The target was a protein with a GntR-type helix-turn-helix domain, a fold common among bacterial transcription regulators. The site was a stretch of loop and the short strands beside it, and the binder was a nanobody.

Target sequence: MYIEIDETSRVPVYLQLANQMIHHIAEGNVVPYDQLPSGRAFAKSLQINMHTVNKAYHYLEEKQLILVQPKSGAIIHPDALKAATKVEREDLISRLKPIIDEAKCKQLDVADLLKLIEKGEG

Starting nanobody: QVQLVETGGGLVQAGGSLRLSCAASGRAFSDLDMAWFRQAPGTEREFVALIAADGFTLYADSVKGRFVISRDNDKNMAYLQMNSLKSEDTAIYYCGAVDSGGYGVVSRILRGGYWGQGTQVTVSS

Computed backbone of the complex, before any changes:
């Protein structure tokens, strides 16, 4: 699973890691029951501190995209690719609305933005 | 090159047991992570259980507590002991494998692993 960290970005490193892991899950590059590195192993591989990896894993665990196991680190959650619950859908909508409203303030066509994201312009 | 051959399938009554075997040739089984998958008619191939080269095991929720995966590296064999079988366990069971030492065992097998030809398990009510 390829991860790219930009230390100069305004996005916290733990979110950069978490968002790229979400992308790999969404694209099917990793699947339910796949093992993930331990926080220590991943921190060494990415040359970041272990606390940052643990924070990313906690973020993903809260979204039920991974399941953390004491002996073997984490796995991709068995339900990671199942249809969203009503609560999950409402949460996603509420998080998108501020972004959409900002795009409207800047006179960006929201439909065009979505098309660009689907083409990998994001 | 790795060749995998499954054996031990057959017809069994609900509540019964079967043991599947997966024989590996071409490479030492100690160098492989392996998993069992199954496919029922009209469905996609689904993960059942895995056993890593270091002995770590993981089970799909649907079989946990009923199935036991094991390996015998000296004989280049992996086994799936299936207990308390149900009609929904009816499927073709496949042994899949991939080189050890990586993460993402299930996805790596699905994407480009070594596969056996499968063995039919039929659970009658």
């Amino acid at each position: 699973m390829y991860i790219e960290i930009d230390e100069t970005s305004r996005v916290p490193v733990y979110l950069q890691l978490a968002n790229q892991m979400i992308h790999h899950i969404a694209e099917g590059n990793v699947v339910p029951y796949d093992q993930l590195p331990s926080g220590r192993a991943f921190a060494k591989s990415l040359q970041i501190n272990m606390h940052t990896v643990n924070k990313a894993y906690h973020y993903l665990e809260e979204k039920q995209l991974i399941l953390v196991q004491p002996k073997s680190g984490a796995i991709i959650h068995p339900d990671a690719l199942k249809a969203a619950t009503k609560v999950e859908r409402e949460d996603l909508i509420s998080r998108l609305k501020p972004i959409i409203d900002e795009a409207k303030c800047k006179q960006l066509d929201v439909a065009d933005l979505l098309k660009l994201i689907e083409k990998g312009e994001g | 090159q790795v060749q995998l051959v499954e054996t031990g399938g057959g017809l069994v009554q609900a509540g019964g047991s079967l043991r599947l075997s997966c024989a590996a040739s071409g490479r030492a089984f100690s160098d492989l992570d392996m998993a069992w998958f199954r496919q029922a008619p009209g469905t996609e191939r689904e993960f059942v259980a895995l056993i890593a080269a270091d002995g770590f095991t993981l089970y799909a929720d649907s079989v946990k507590g009923r199935f036991v995966i094991s390996r015998d590296n000296d004989k280049n064999m992996a086994y799936l002991q299936m207990n308390s079988l149900k009609s929904e366990d009816t499927a073709i069971y496949y042994c899949g494998a991939v080189d050890s030492g990586g993460y993402g065992v299930v996805s790596r097998i699905l994407r480009g692993g070594y596969w056996g030809q499968g063995t039919q398990v039929t659970v009658s009510s």

Residues are numbered sequentially along each chain, without an antibody numbering scheme. All structures and binding effects here came from computation, and none was measured.

At the start, the nanobody's CDR3 ran along the target loop from Asn29 to Pro37, hydrogen bonding to Asn29, Asp34 and Gln35. CDR2 and nearby framework residues met the target's Tyr33, Gln35, Ser72 and Ile75. Each step altered the best design so far, called the parent, and was compared with it.

## Step 1: Y59K + S107Q

Y59K + S107Q came out far behind in the prediction, leaving no reliable model of the complex. In CDR2, Tyr59 had only grazed the target's Tyr33, while Ser107 in CDR3 had rested against target Val31 and hydrogen bonded to Asp34. A longer glutamine may not have fitted that close arrangement, but the lysine could also have been responsible.

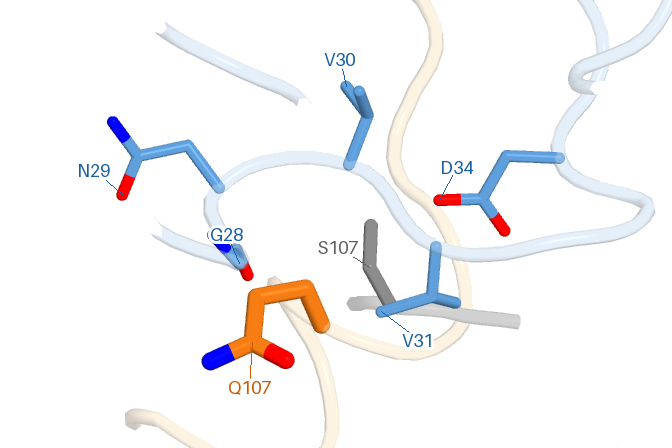
S107Q near target Val31 and Asp34, with the old side chain in gray, the new one in orange and target residues in blue. Here and below, any dashes link polar atoms that lie close in one sampled model; the discussion ignores those that don't recur across predictions.

## Step 2: L58A

On its own, L58A fell far behind in the prediction, and the nanobody could not be placed with confidence. Leu58 in CDR2 had lain against the target's Tyr33 and Ile75. Alanine's methyl group was probably too small to cover that hydrophobic patch.

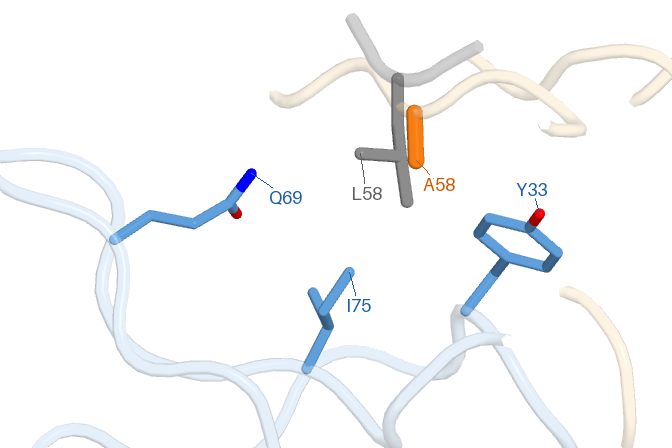
L58A beside target Tyr33, Gln69 and Ile75.

## Step 3: L58A + V105F

L58A + V105F also came out far behind, again without a trustworthy predicted complex. Val105 in CDR3 had bonded to the target's Asp34 through its backbone. Phenylalanine there did not rescue the alanine, and since L58A alone had been so damaging, its own effect remained unknown.

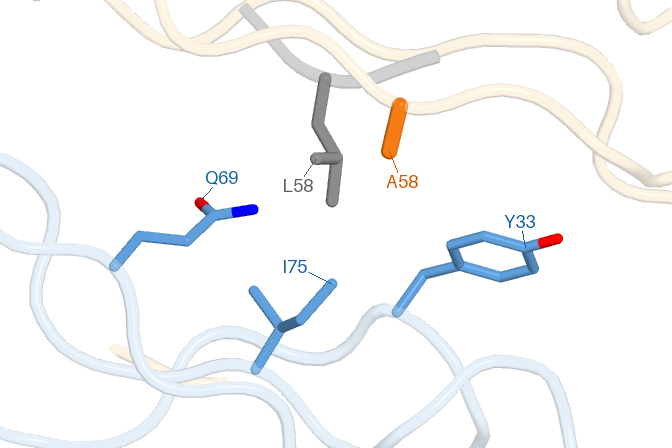
The L58A substitution of this pair, with target Tyr33, Gln69 and Ile75.

## Step 4: Y103W

With Y103W, the prediction was about level with the parent, which was retained. Tyr103 in CDR3 had contacted the target's Leu36 and Pro37, whereas tryptophan contacted only Pro37. Either aromatic ring seemed adequate against the proline.

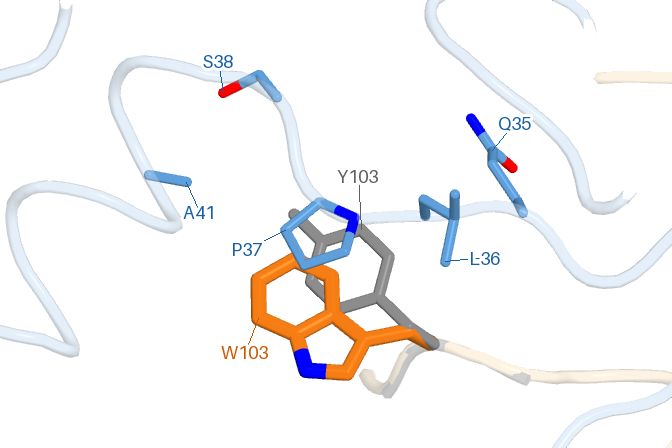
Y103W next to target Gln35, Leu36 and Pro37.

## Step 5: Y103G

Y103G came out behind in the prediction. Glycine made no lasting contact with the target's Leu36 or Pro37, and the neighbouring Gly104 lost its backbone hydrogen bond to target Gln35. The ring may therefore have both covered the target and steadied CDR3.

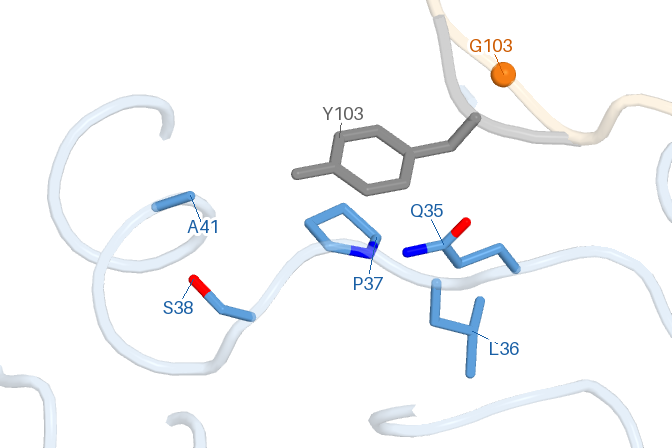
Y103G with target Gln35, Leu36 and Pro37.

## Step 6: T57I + V105T

T57I + V105T came out ahead in the prediction and became the parent. Position 57 in CDR2 had no stable contact with the target before or after. Thr105 kept the backbone bond to target Asp34 and added a hydrogen bond to Gln35. Threonine offers a hydroxyl on a valine-like shape, which plausibly suited this polar spot, although neither substitution was tested alone.

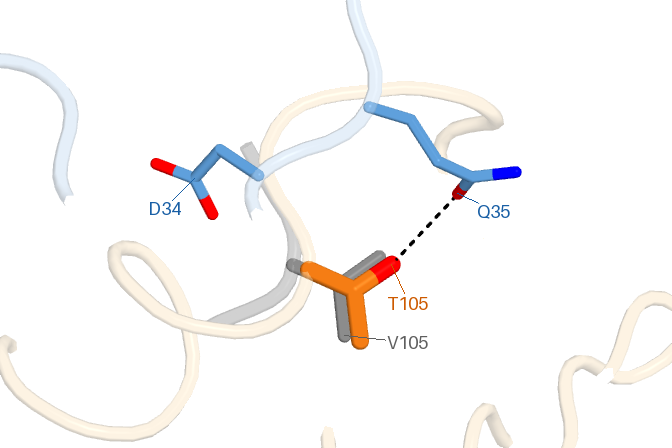
V105T beside target Asp34 and Gln35.

## Step 7: L58H

The prediction put L58H behind the new parent. Histidine still lay against the target's Tyr33 and Ile75 and added a hydrogen bond to Gln69. Elsewhere, the nanobody's Phe56 reached target Ile75 and its Tyr103 reached Met1, while its Asp61 lost contact with Pro78. The new contacts perhaps failed to repay the cost of burying a polar ring on a hydrophobic patch.

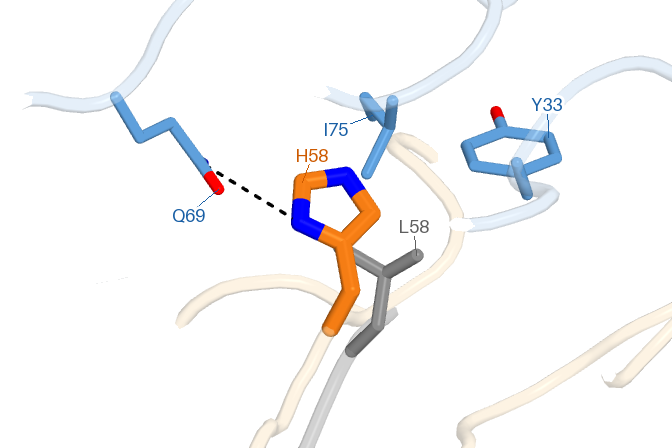
L58H among target Tyr33, Gln69 and Ile75.

## Step 8: F56Y + Y103R

F56Y + Y103R finished far behind in the prediction. In CDR2, tyrosine touched the target's Gln35 as phenylalanine had. Arg103 kept target Pro37 but lost Leu36, and the nanobody's Asp61 left Pro78. A flexible, charged side chain may have been a poor replacement for the ring at 103, though the added hydroxyl at 56 could have contributed.

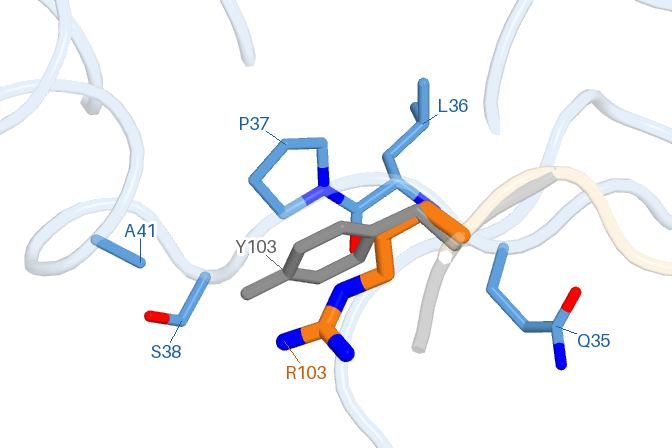
Y103R near target Gln35, Leu36 and Pro37.

## Step 9: L58V

L58V moved ahead in the prediction and was carried forward. Valine preserved the packing on the target's Tyr33 and Ile75. The nanobody's Phe56 gained contact with Ile75, and its Tyr103 hydrogen bonded to the backbone of target Met1, but those gains had also appeared with histidine and could not alone explain the result. Valine probably offered a better fit, being nonpolar, fuller than alanine and more compact than leucine.

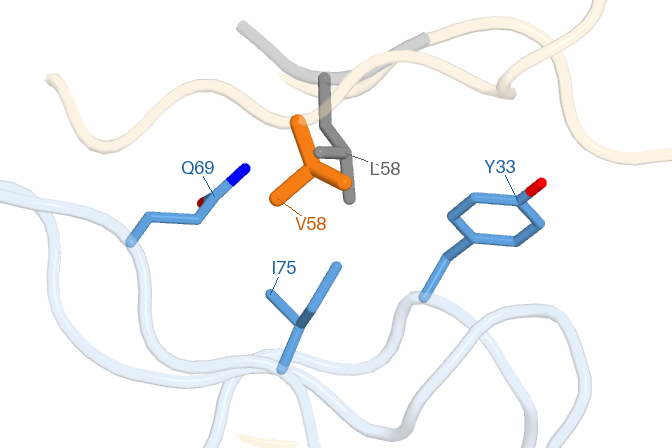
L58V with target Tyr33, Gln69 and Ile75.

## Step 10: F56I + Y103W

F56I + Y103W came out ahead in the prediction, making it the next parent. Ile56 kept contact with the target's Ser72 but gave up Gln35 and Ile75, while its neighbour Ile57 gained a backbone hydrogen bond to Ser72. Trp103 lost tyrosine's hydrogen bond to target Met1 but spread across Met1, Val30, Leu36 and Pro37. The nanobody's Asp61 also no longer sat near the like-charged target Asp79.

The broader ring may have suited that nonpolar surface. However, Y103W alone had made little difference in an earlier parent, so the gain could have come from Ile56, from the pairing or from the changed background.

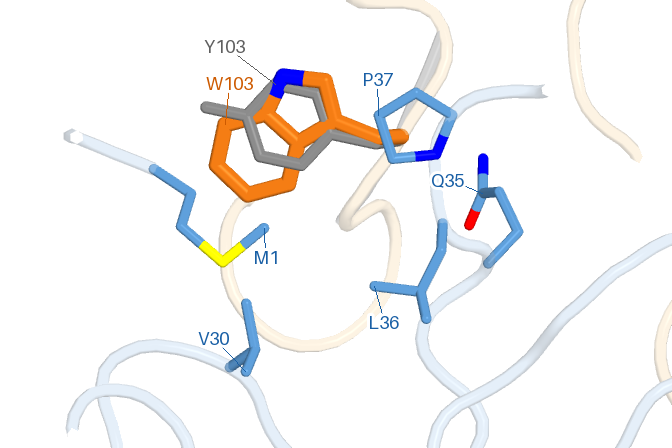
Y103W with target Met1, Val30, Leu36 and Pro37.

## Step 11: L50P + I57L

The prediction placed L50P + I57L far behind. In CDR2, Leu50 had brushed the target's Tyr33 and Gln35, and proline made no lasting contact. Leu57 lacked the backbone bond to target Ser72, Thr105 lost its hydrogen bonding to Gln35, and Asp61 again approached target Asp79. Proline, which is rigid and has no amide hydrogen, may have distorted the base of CDR2, but its effect was not separated from the leucine's.

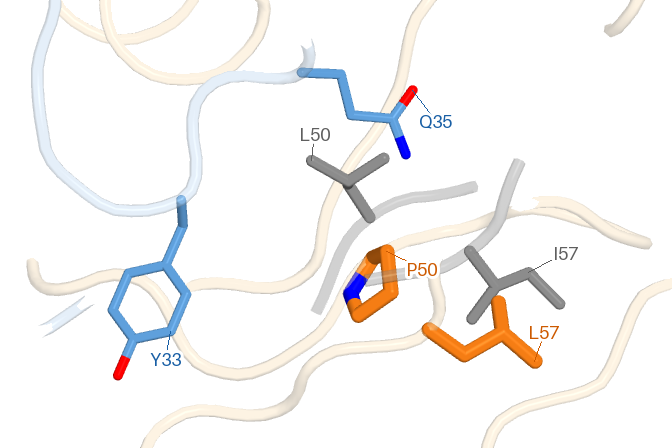
L50P + I57L with target Tyr33 and Gln35.

## Step 12: G104D + V106K

G104D + V106K came out far behind, and the prediction gave no dependable binding arrangement. In CDR3, Gly104 had paired backbone to backbone with the target's Gln35. Val106 had nestled against target Val31, Tyr33 and Asp34, bonding to Asp34 through its backbone. Charged side chains were probably hard to accommodate where the chains ran so close, though either substitution might have done the damage.

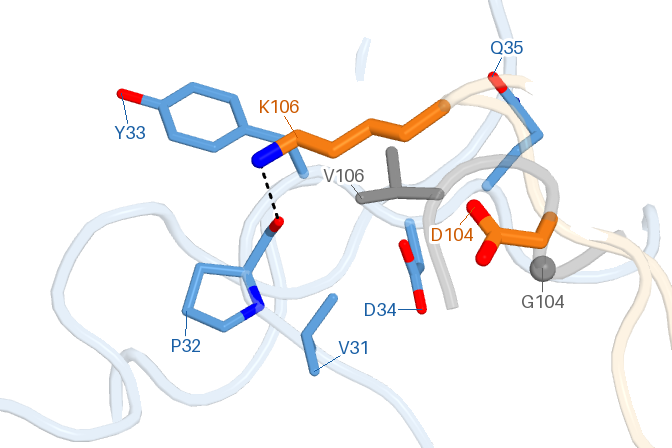
G104D + V106K along the target loop from Val31 to Gln35.

## Step 13: D33G + G104N

D33G + G104N fell behind the parent in the prediction. The nanobody's Asp33, in CDR1, had only skimmed target Gln35, and glycine lost that contact. Asn104 kept the backbone bond to Gln35, but Trp103 traded target Val30 for Gln35, and Val106 stopped packing on Asp34. A side chain at 104 may have nudged CDR3 aside, or the glycine may have loosened CDR1.

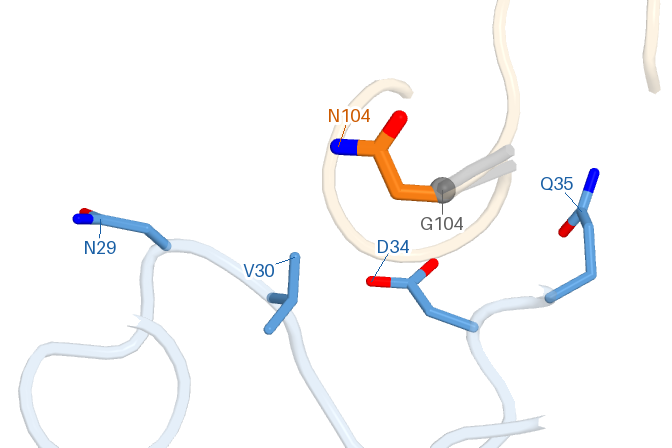
G104N near target Val30, Asp34 and Gln35.

## Step 14: G102L

G102L came out behind in the prediction. Gly102 in CDR3 had lightly touched the target's Gln35, Leu36 and Pro37, and leucine packed against Pro37. The contacts did not explain the setback, though the loop may have needed glycine's backbone freedom.

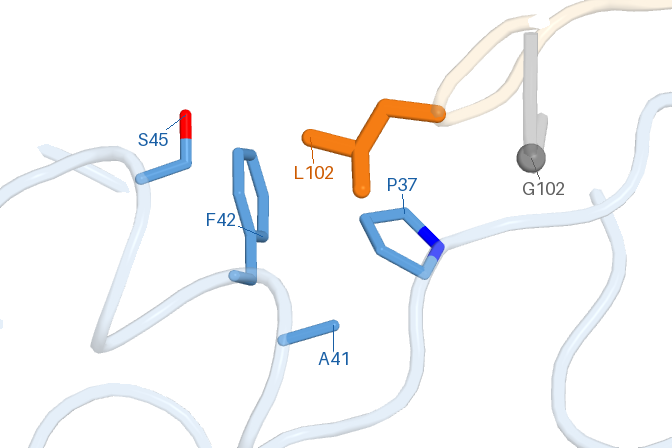
G102L beside target Pro37, Ala41, Phe42 and Ser45.

## Step 15: D33N + S107R

D33N + S107R ended far behind in the prediction. The nanobody's Asn33 made no stable contact with the target. Arg107 kept target Val31 and the backbone bond to Asp34, and reached the backbones of Gly28 and Asn29, but lost serine's side-chain bond to Asp34. Ile56 gained contact with target Gln35, while Thr105 lost its hydrogen bonding to that residue. The long arginine may have pulled CDR3 out of position, although the CDR1 substitution could have shared the blame.

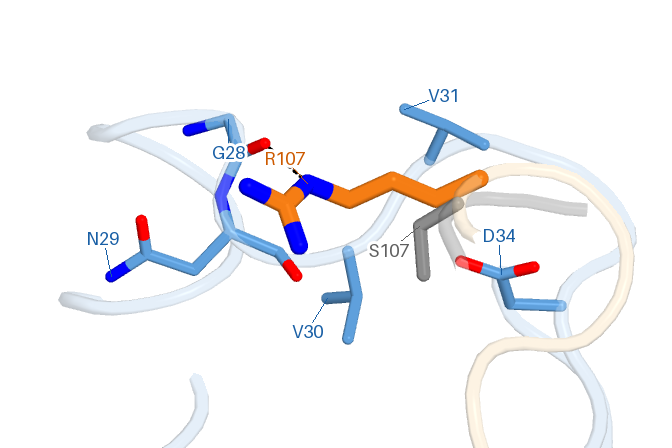
S107R with target Gly28, Asn29, Val31 and Asp34.

## The final design

The best design was the one from step 10, carrying F56I + T57I + L58V + Y103W + V105T. It came out far ahead of the starting nanobody in the prediction, with a confidently modelled interface.

Final sequence: QVQLVETGGGLVQAGGSLRLSCAASGRAFSDLDMAWFRQAPGTEREFVALIAADGIIVYADSVKGRFVISRDNDKNMAYLQMNSLKSEDTAIYYCGAVDSGGWGTVSRILRGGYWGQGTQVTVSS

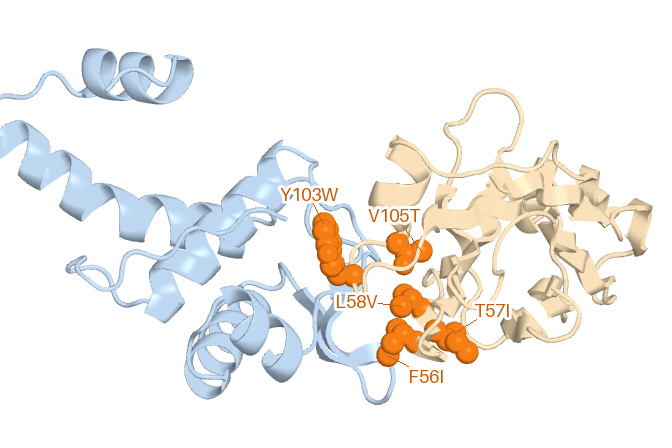
The whole final complex, with the target in pale blue, the nanobody in pale orange and the side chains that differ from the start as orange spheres.

## What the predictions favored

The predictions favored a CDR3 lying close along the target loop, with Gly104, Thr105, Val106 and Ser107 hydrogen bonding through their backbones to target Asp34 and Gln35. Small hydroxyl side chains at 105 and 107 added bonds to those same residues, and the nonpolar Val106 covered target Val31 and Tyr33. Position 103 did best with an aromatic ring over target Pro37, and the final tryptophan also reached Met1, Val30 and Leu36.

On the CDR2 side, the target's Tyr33 and Ile75 called for a medium-sized aliphatic residue at 58, with valine preferred to leucine. The nanobody's Phe47, Ala60 and Asp61 also met Tyr33, while Ile56 and the backbone of Ile57 held target Ser72.

The clearest things to avoid were alanine or histidine at 58, glycine at 103 and leucine at 102. Designs with proline at 50, a side chain at 104, a positive charge at 103 or 106, or a long residue at 107 also fell behind, although each carried a second substitution. Extra contacts did not by themselves improve predicted binding, and the designs that came out ahead kept the CDR3 hydrogen bonds to the target's Asp34 and Gln35.